# An antibody Fv against a Parabacteroides thioredoxin

The target is a thiol reductase thioredoxin from an unclassified Parabacteroides. No assay stands behind this work: structures and effects on binding are all model predictions.

Target sequence: MGTIHLNKESFAARVSDVLESGQWKYLGDKPAIIDFFATWCGPCQALAPTLDAAAERFADQIYVYKVDVDEEPELASLFNIRSIPTLLFVPMQGKPKINVGLMSKSDIDFAVKNVLLQK

Starting Fv: VH: QVQLQQPGTELVNPGASLKMSCKTSGYSFITYVMHWVKQTPGQGLEWIGAILSLIDRISYSQKFKGKATLTTDTSSSTAYMQLSSLTSEDSAVYYCAREEDYAMLYWGQGTSVTVSS VL: QIVLTQSPSSLAVSVGEKVTLSCKSSQSLFNEHGPKNFLAWYQQKSGRSPKLLLHWAETRASGVPDRFTGSGSGTDFTLTISSVKAEDLAVYYCQQSHSSVETFGGGTKLEIK

Predicted complex (target, then binder):
């Protein structure tokens, strides 16, 4: 599948070193979605196929990352994650945008087009 | 070392607005939630709201919507709260507090606001 | 909004006594994905800022003496002081962070006889 799991170290290399630098600078060459999930979370499992399809639909335009909140508590705390699933939309410029809860295909596509791909 | 500096006292007229500061140092300002808390003399703690600059997330208590406005200036690592249309009911101590692990670990010394009659 | 109800509103005890303070939530504070209860306890001495005692219901903040313990889950939580000292004279507040709209309990005033 086109999704990539992140830990604290790969987040710092692929997304941002904000935990150490204190400033948000996105390091990727394409905008990203980050899915905050847990392995036994029913709604997270329901979202996974929708995200896999989005990763294929936008494969040359975005990255789709996943963060397990049970394994990466510091990354979850960084974005004040209180419920899952939660999606983080990381544009090429500016601050990331957060969406708490499930998103439909159309909601994801709208967010990709208007937050990640808008000029 | 984490520090949150607030002005000690403010005396203001009824009907005015007041913008108070919480100047921070010793940590990455944008990556921690800043809370604001009210305490009227002889009363308990009231949560006003919180702001996370990293994602521009702001939450308010329903009671303080329209009364309080939270902002930040990341270049100076300073959080602000503005209170509008001040009345004697707004006379209180106002704290800023930085979150860590979903709790308020570091607190300012508080700003004592007195709205004169 | 989540309502936290603390009881008793005040109490007076002698040095060395065991004290149990209650905080009851209108909604569960348990997050299955942590798993954590998103409840904190604060101590406030007269004229001072609040001080974090416990978070996640039972985890002591750094430097907090082990005579302070937290327990409970879901909607019912307890702060216990196993042997009260004179310096424990304070108001104690619970606070929930389960919702993005956070709330404090009304406080319990602990007095020393």
């Amino acid at each position: 599948m086109g999704t990539i799991h992140l830990n604290k170290e790969s987040f710092a290399a692929r997304v941002s070193d904000v935990l150490e630098s204190g400033q948000w600078k996105y390091l990727g060459d394409k905008p990203a979605i980050i899915d905050f999930f847990a392995t036994w979370c029913g709604p997270c499992q329901a979202l996974a196929p929708t995200l896999d399809a989005a990763a294929e639909r936008f494969a040359d335009q975005i990255y789709v990352y996943k963060v397990d909140v049970d394994e990466e508590p510091e990354l979850a705390s960084l974005f004040n994650i209180r419920s899952i699933p939660t999606l983080l939309f990381v544009p090429m410029q500016g601050k990331p945008k957060i969406n708490v809860g499930l998103m439909s295909k159309s909601d994801i596509d709208f967010a990709v087009k208007n937050v990640l791909l808008q000029k | 070392q984490v520090q949150l500096q607030q002005p000690g006292t403010e005396l203001v007229n009824p009907g005015a607005s007041l913008k108070m500061s919480c100047k921070t140092s010793g940590y990455s300002f944008i990556t921690y939630v800043m809370h604001w808390v009210k305490q009227t003399p002889g009363q308990g703690l009231e949560w006003i709201g919180a702001i996370l600059s990293l994602i521009d997330r702001i939450s308010y208590s329903q009671k303080f919507k329209g009364k309080a406005t939270l902002t930040t200036d990341t270049s100076s690592s300073t959080a602000y709260m503005q209170l509008s249309s001040l009345t004697s009911e707004d006379s209180a101590v106002y704290y800023c507090a930085r979150e860590e692990d979903y709790a308020m670990l570091y607190w300012g010394q508080g700003t004592s606001v007195t709205v004169s009659s | 909004q989540i309502v936290l109800t603390q009881s008793p509103s005040s109490l007076a005890v002698s040095v060395g006594e065991k004290v149990t303070l209650s905080c009851k939530s209108s909604q569960s504070l348990f997050n299955e994905h942590g798993p954590k209860n998103f409840l904190a306890w604060y101590q406030q001495k007269s004229g001072r800022s609040p001080k974090l005692l416990l978070h996640w219901a039972e985890t002591r903040a750094s430097g907090v003496p082990d005579r302070f313990t937290g327990s409970g889950s879901g909607t019912d939580f307890t702060l216990t002081i196993s042997s009260v000292k004179a310096e424990d004279l304070a108001v104690y507040y619970c606070q929930q962070s389960h919702s993005s709209v956070e709330t404090f309990g009304g406080g319990t005033k602990l007095e020393i006889k």

The site runs from a hydrophobic patch (Trp24, Leu78, Phe79), bordered by Lys95 to Ile98, along the Asn80 to Ile84 loop to Trp40. Binder residues carry H: or L: for the heavy or light chain, and target residues have no prefix. Numbering is sequential along each chain. Each round is compared with the template, the best design so far.

## CDR-H2 beside Phe79

Round 1 makes the swap H:p.Ile55Phe, which scores far below the starting design. H:Ile55 packs against Phe79, Pro96 and Ile98, whereas the variant has no reliably placed complex. An aromatic ring may be too bulky here.

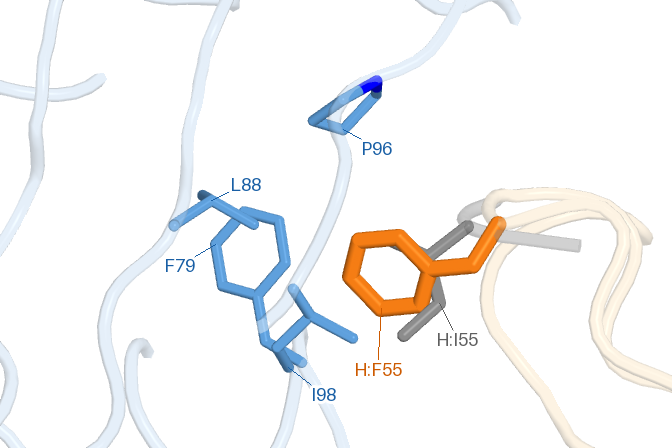
H:p.Ile55Phe near Phe79, Pro96 and Ile98, with the old side chain gray, the new one orange and target residues blue. Each close-up shows one of several predicted models, with close polar atoms joined by dashes; the text goes by what most predictions agree on, which may be fewer bonds.

Round 2 tries H:p.Ile55Glu, and the calculation strongly disfavors it. Again no dependable pose emerges. Burying a carboxylate among the isoleucine's nonpolar neighbors would plausibly be costly, even with Lys95 nearby.

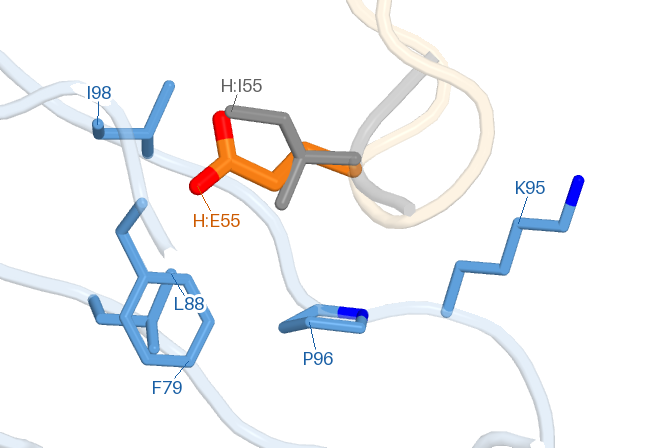
H:p.Ile55Glu with Phe79, Lys95, Pro96 and Ile98.

## The light chain at Trp40 and Arg82

In round 3, L:p.His33Ile is predicted to improve binding greatly. The CDR-L1 histidine touches Trp40 and Ile84; isoleucine keeps both and adds Arg82 and Ser83. A branched hydrocarbon seems to fit this surface better than a polar ring. This design becomes the template.

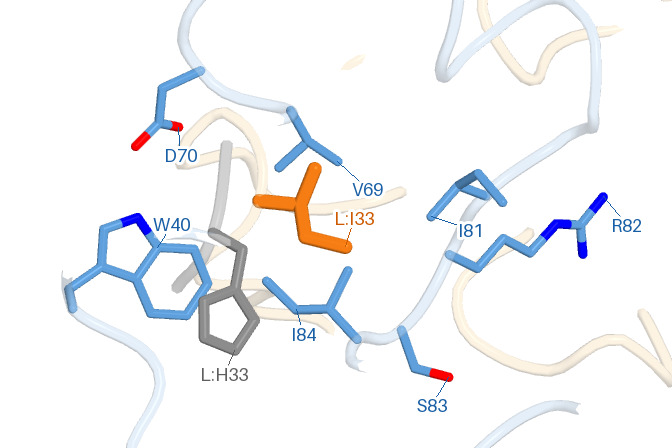
L:p.His33Ile with Trp40, Arg82, Ser83 and Ile84.

Round 4 tests L:p.Ser97Asp in CDR-L3, and it scores below the template. A backbone hydrogen bond to Arg82 gives way to a salt bridge, while L:Ser99 loses its own backbone bond to Arg82 and H:Ile55 leaves Pro96. Arg82 already pairs with H:Glu99 and L:Glu102 in the starting design, so another acid may not repay the disruption.

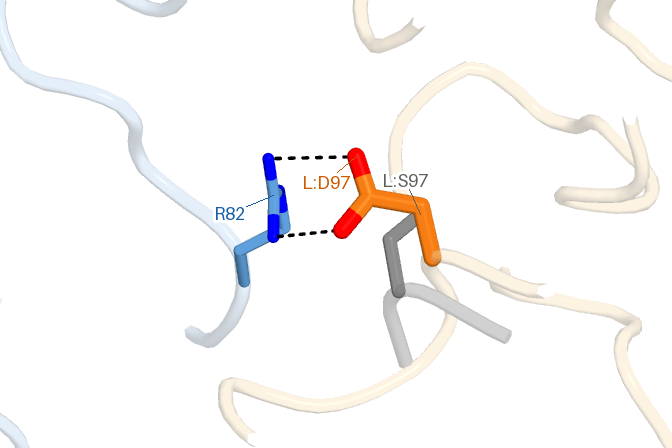
L:p.Ser97Asp beside Arg82.

## CDR-H1 and CDR-H2 around Leu78

Round 5 pairs H:p.Thr31Val with H:p.Leu52Met, and the modelled interface deteriorates. H:Thr31 rests on Leu78, but valine only grazes Val18, Leu19 and Leu78. Methionine retains the leucine's Phe79 contact and adds Asn80. Looser packing at H:31 could be responsible, though neither swap is tested alone.

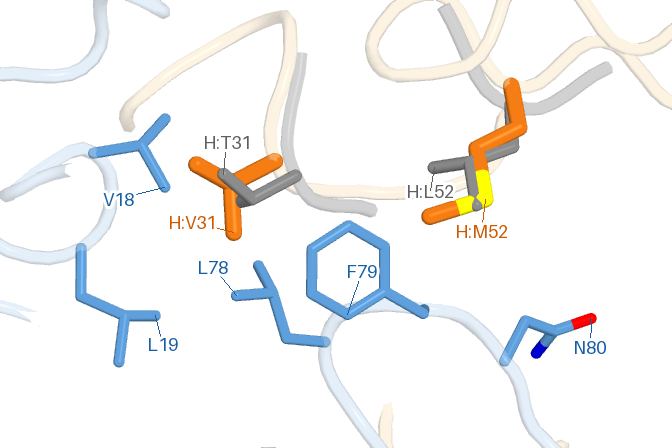
H:p.Thr31Val and H:p.Leu52Met with Val18, Leu78, Phe79 and Asn80.

Round 6 combines H:p.Thr31Gly and H:p.Leu54Phe, a pair computed to be strongly unfavorable. Glycine gives up Leu78, while phenylalanine keeps the leucine's partners, Trp24, Leu78 and Phe79. Nearby, H:Ile30 loses Trp24, H:Ser53 loses a hydrogen bond to Lys95, and H:Asp56 stops packing on Lys95. New contacts from H:Asp56 to Lys97 and L:Ile33 to Ile81 apparently cannot compensate.

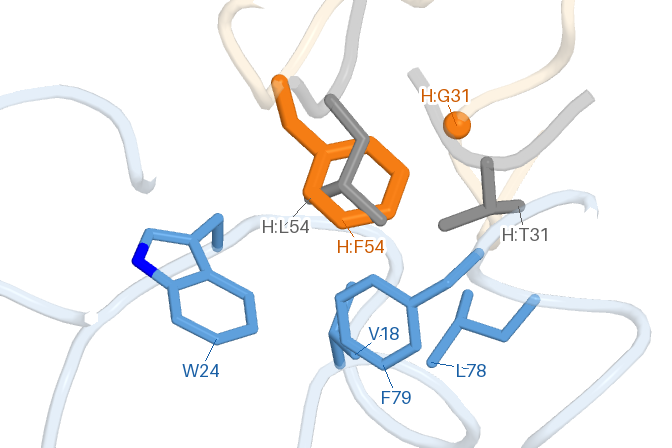
H:p.Thr31Gly and H:p.Leu54Phe with Trp24, Leu78 and Phe79.

## Both chains along the Asn80 to Ile84 loop

Round 7 brings together H:p.Ser53Asn, L:p.Ile33Thr and L:p.Ser97Thr, which are predicted to impair binding. H:Asn53 and L:Thr97 preserve the hydrogen bonds to Lys95 and Arg82, respectively. The smaller L:Thr33 holds Ser83 and Ile84 but loses Trp40 and Arg82, a plausible cause. Elsewhere, H:Ile55 leaves Pro96 and H:Asp56 pairs with Lys97.

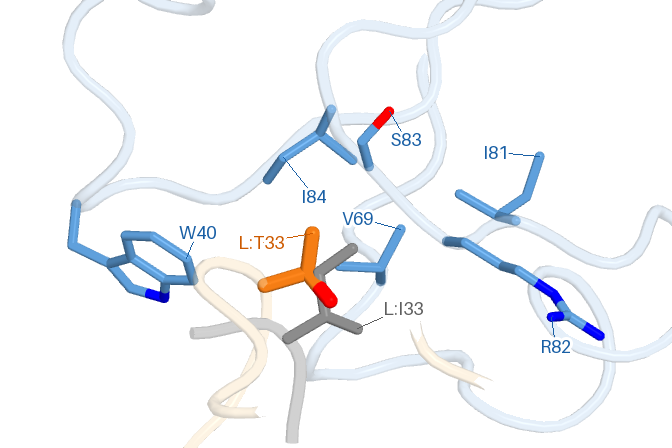
L:p.Ile33Thr with Trp40, Arg82, Ser83 and Ile84.

With H:p.Leu52Ile, H:p.Tyr102Leu and L:p.Ser99Ala, round 8 scores below the template. In CDR-H3, H:Tyr102 lies against Asn80 and Arg82 and hydrogen-bonds to the Ile81 backbone. Leucine cannot make that bond with its side chain and hardly reaches the loop. H:Ile52 trades Phe79 for Asn80, while L:Ala99 keeps the backbone bond to Arg82. Either heavy-chain swap could explain the decline.

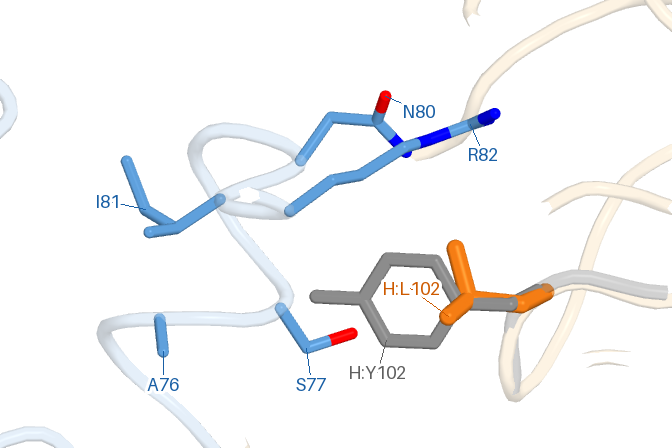
H:p.Tyr102Leu with Asn80, Ile81 and Arg82.

Round 9 introduces H:p.Arg57Trp, L:p.Ile33Glu and L:p.Ser99Asp, and the modelled interface deteriorates sharply. L:Glu33 keeps Trp40 and Ile84 and reaches Cys41, but abandons Arg82 and Ser83. L:Asp99 loses the backbone bond to Arg82, and H:Glu99 its bond to Asn80. H:57 makes only glancing contact before and after. The added acids seem to loosen the hold on this loop.

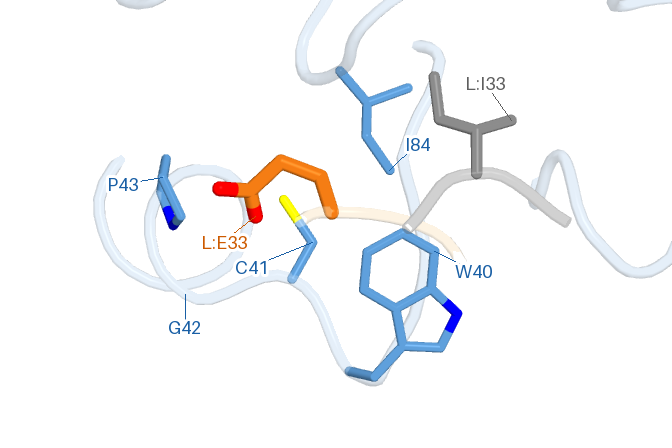
L:p.Ile33Glu with Trp40, Cys41 and Ile84, the old binder laid onto the new pose.

## CDR-H2 and CDR-L1 on the hydrophobic surfaces

Round 10 takes H:p.Leu54Phe alone, and it is computed to be unfavorable. The ring still meets Trp24, Leu78 and Phe79, but its bulk appears to shift CDR-H2. H:Ser53 loses a bond to Lys95, H:Ile55 leaves Ile98, and H:Asp56 moves its packing from Lys95 to Lys97. New hydrogen bonds to the Pro96 and Asn80 backbones do not rescue it. The steeper fall in round 6 suggests that glycine at H:31 adds its own cost.

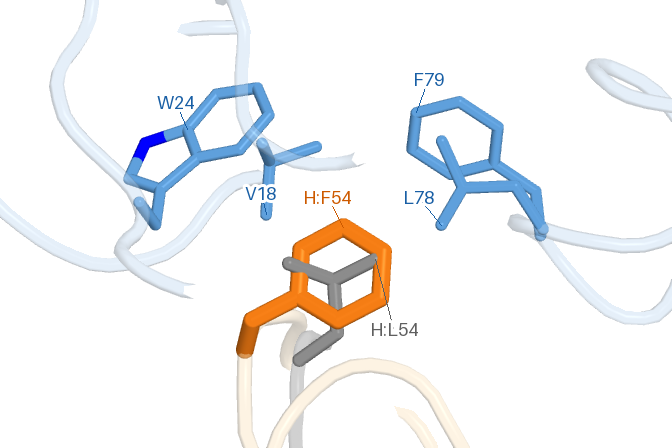
H:p.Leu54Phe with Trp24, Leu78 and Phe79.

In round 11, H:p.Ile55Trp and L:p.Glu32Met together score far below the template. Tryptophan keeps Phe79 and Pro96 but loses Ile98; methionine sits on Trp40 as glutamate does. L:Ile33 gains Ile81 but slips off Trp40, and hydrogen bonds from H:Ser53 to Lys95 and L:Ser99 to Arg82 disappear. Crowding at H:55 would agree with round 1, although the methionine may contribute.

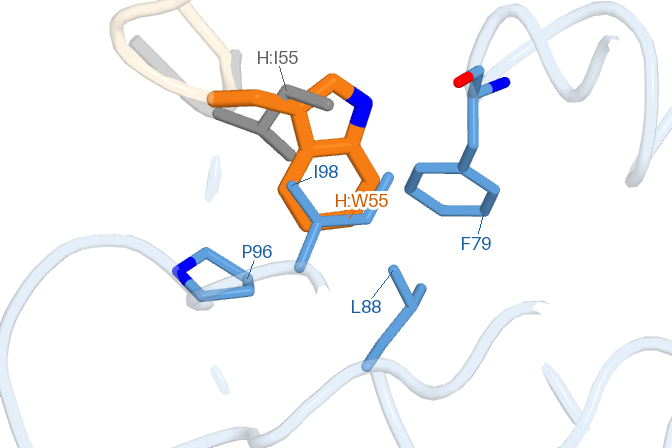
H:p.Ile55Trp with Phe79, Pro96 and Ile98.

Round 12 applies H:p.Leu54Gln and H:p.Asp56Gln, which are predicted to impair binding severely. The pose is too uncertain to assign contacts. The swaps put a polar amide where leucine covers the hydrophobic patch and remove the charge that pairs with Lys95, so either could be at fault.

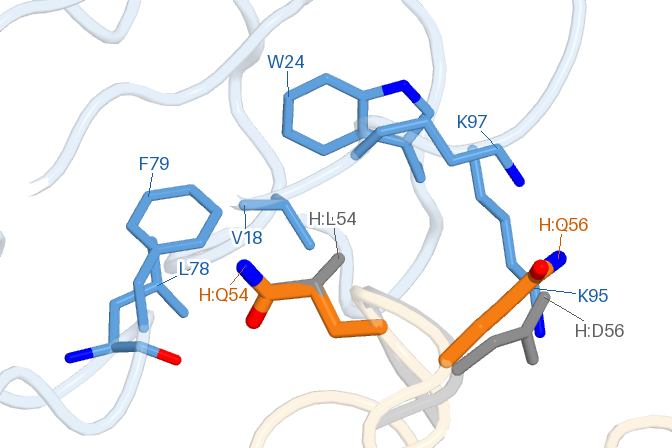
H:p.Leu54Gln and H:p.Asp56Gln with Trp24, Leu78, Phe79 and Lys95, the variant laid onto the earlier design's pose.

Round 13 joins H:p.Ile55Thr to L:p.Glu32Arg, and the calculation favors the pair. Threonine keeps Phe79 but releases Pro96 and Ile98, and H:Arg57 now packs on Ile98. L:Arg32 takes over the glutamate's contact with Trp40. A compact H:55 may let its loop settle, or arginine may suit the indole through a cation–π interaction; the credit cannot be divided. Both swaps enter the template.

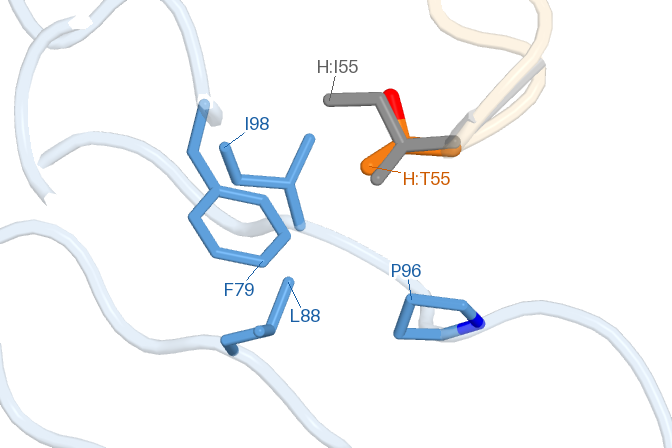
H:p.Ile55Thr with Phe79, Pro96 and Ile98.

## The heavy chain at Asn80 and Ile98

Round 14 combines H:p.Val33Pro, H:p.Arg57Gln and H:p.Glu99Gln, and the modelled interface improves. Proline keeps the valine's contact with Asn80, and H:Gln57 stays on Ile98. H:Gln99 still bonds to Asn80 and replaces the Arg82 salt bridge with a hydrogen bond. H:Ile30 gains Val18, while H:Ser53 retains only its backbone bond to Lys95. These modest changes do not clearly explain the gain. All three swaps are carried forward.

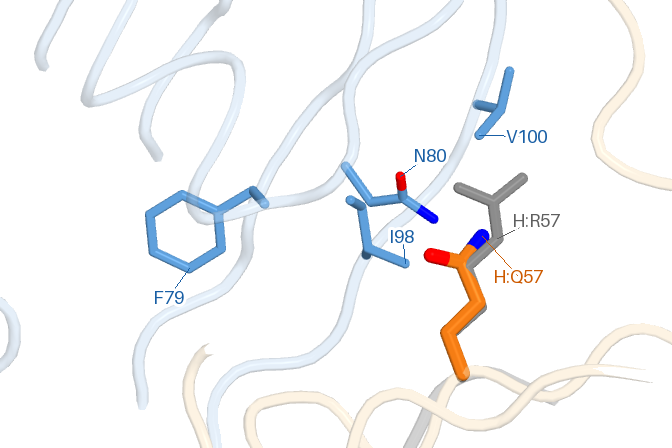
H:p.Arg57Gln with Phe79, Asn80, Ile98 and Val100.

## The resulting complex

The round 14 design is the best overall, scoring far above the start with a confidently modelled interface. It carries H:p.Val33Pro, H:p.Ile55Thr, H:p.Arg57Gln, H:p.Glu99Gln, L:p.Glu32Arg and L:p.His33Ile.

Final Fv: VH: QVQLQQPGTELVNPGASLKMSCKTSGYSFITYPMHWVKQTPGQGLEWIGAILSLTDQISYSQKFKGKATLTTDTSSSTAYMQLSSLTSEDSAVYYCARQEDYAMLYWGQGTSVTVSS VL: QIVLTQSPSSLAVSVGEKVTLSCKSSQSLFNRIGPKNFLAWYQQKSGRSPKLLLHWAETRASGVPDRFTGSGSGTDFTLTISSVKAEDLAVYYCQQSHSSVETFGGGTKLEIK

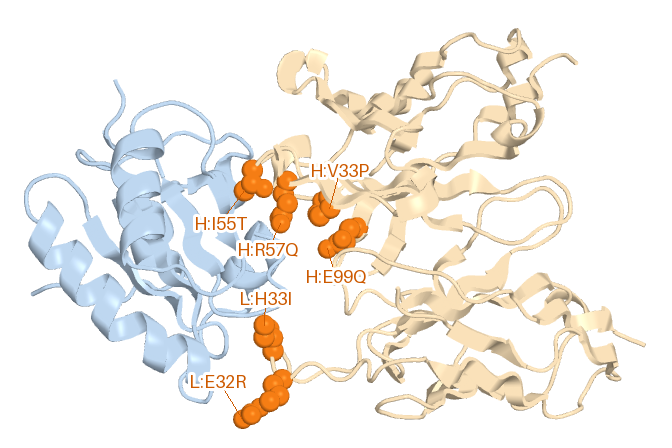
The final complex, target pale blue and binder pale orange, with side chains that differ from the start as orange spheres.

## What this target wants

At the Trp24, Leu78 and Phe79 patch, the predictions favor moderately sized side chains: leucine at H:54, supported by H:Ile30, H:Thr31 and H:Leu52. H:55 appears to need something compact and uncharged, such as isoleucine or threonine, while H:Asp56 supplies an acid for Lys95.

Between Trp40 and Ile84 they favor a branched hydrophobe at L:33, the only swap computed to help on its own. Along Asn80 to Arg82, the best model uses the ring and hydrogen bonding of H:Tyr102, a neutral amide at H:99, backbone bonds from L:Ser97 and L:Ser99, and a salt bridge from L:Glu102.

The calculation disfavors aromatics at H:54 and H:55, glutamate at H:55, and aspartate at L:97. Combinations that put polar residues at L:33 or H:54, or remove the H:31 side chain, also fare poorly. A new salt bridge or a larger ring is not predicted to help here when neighboring contacts are lost with it.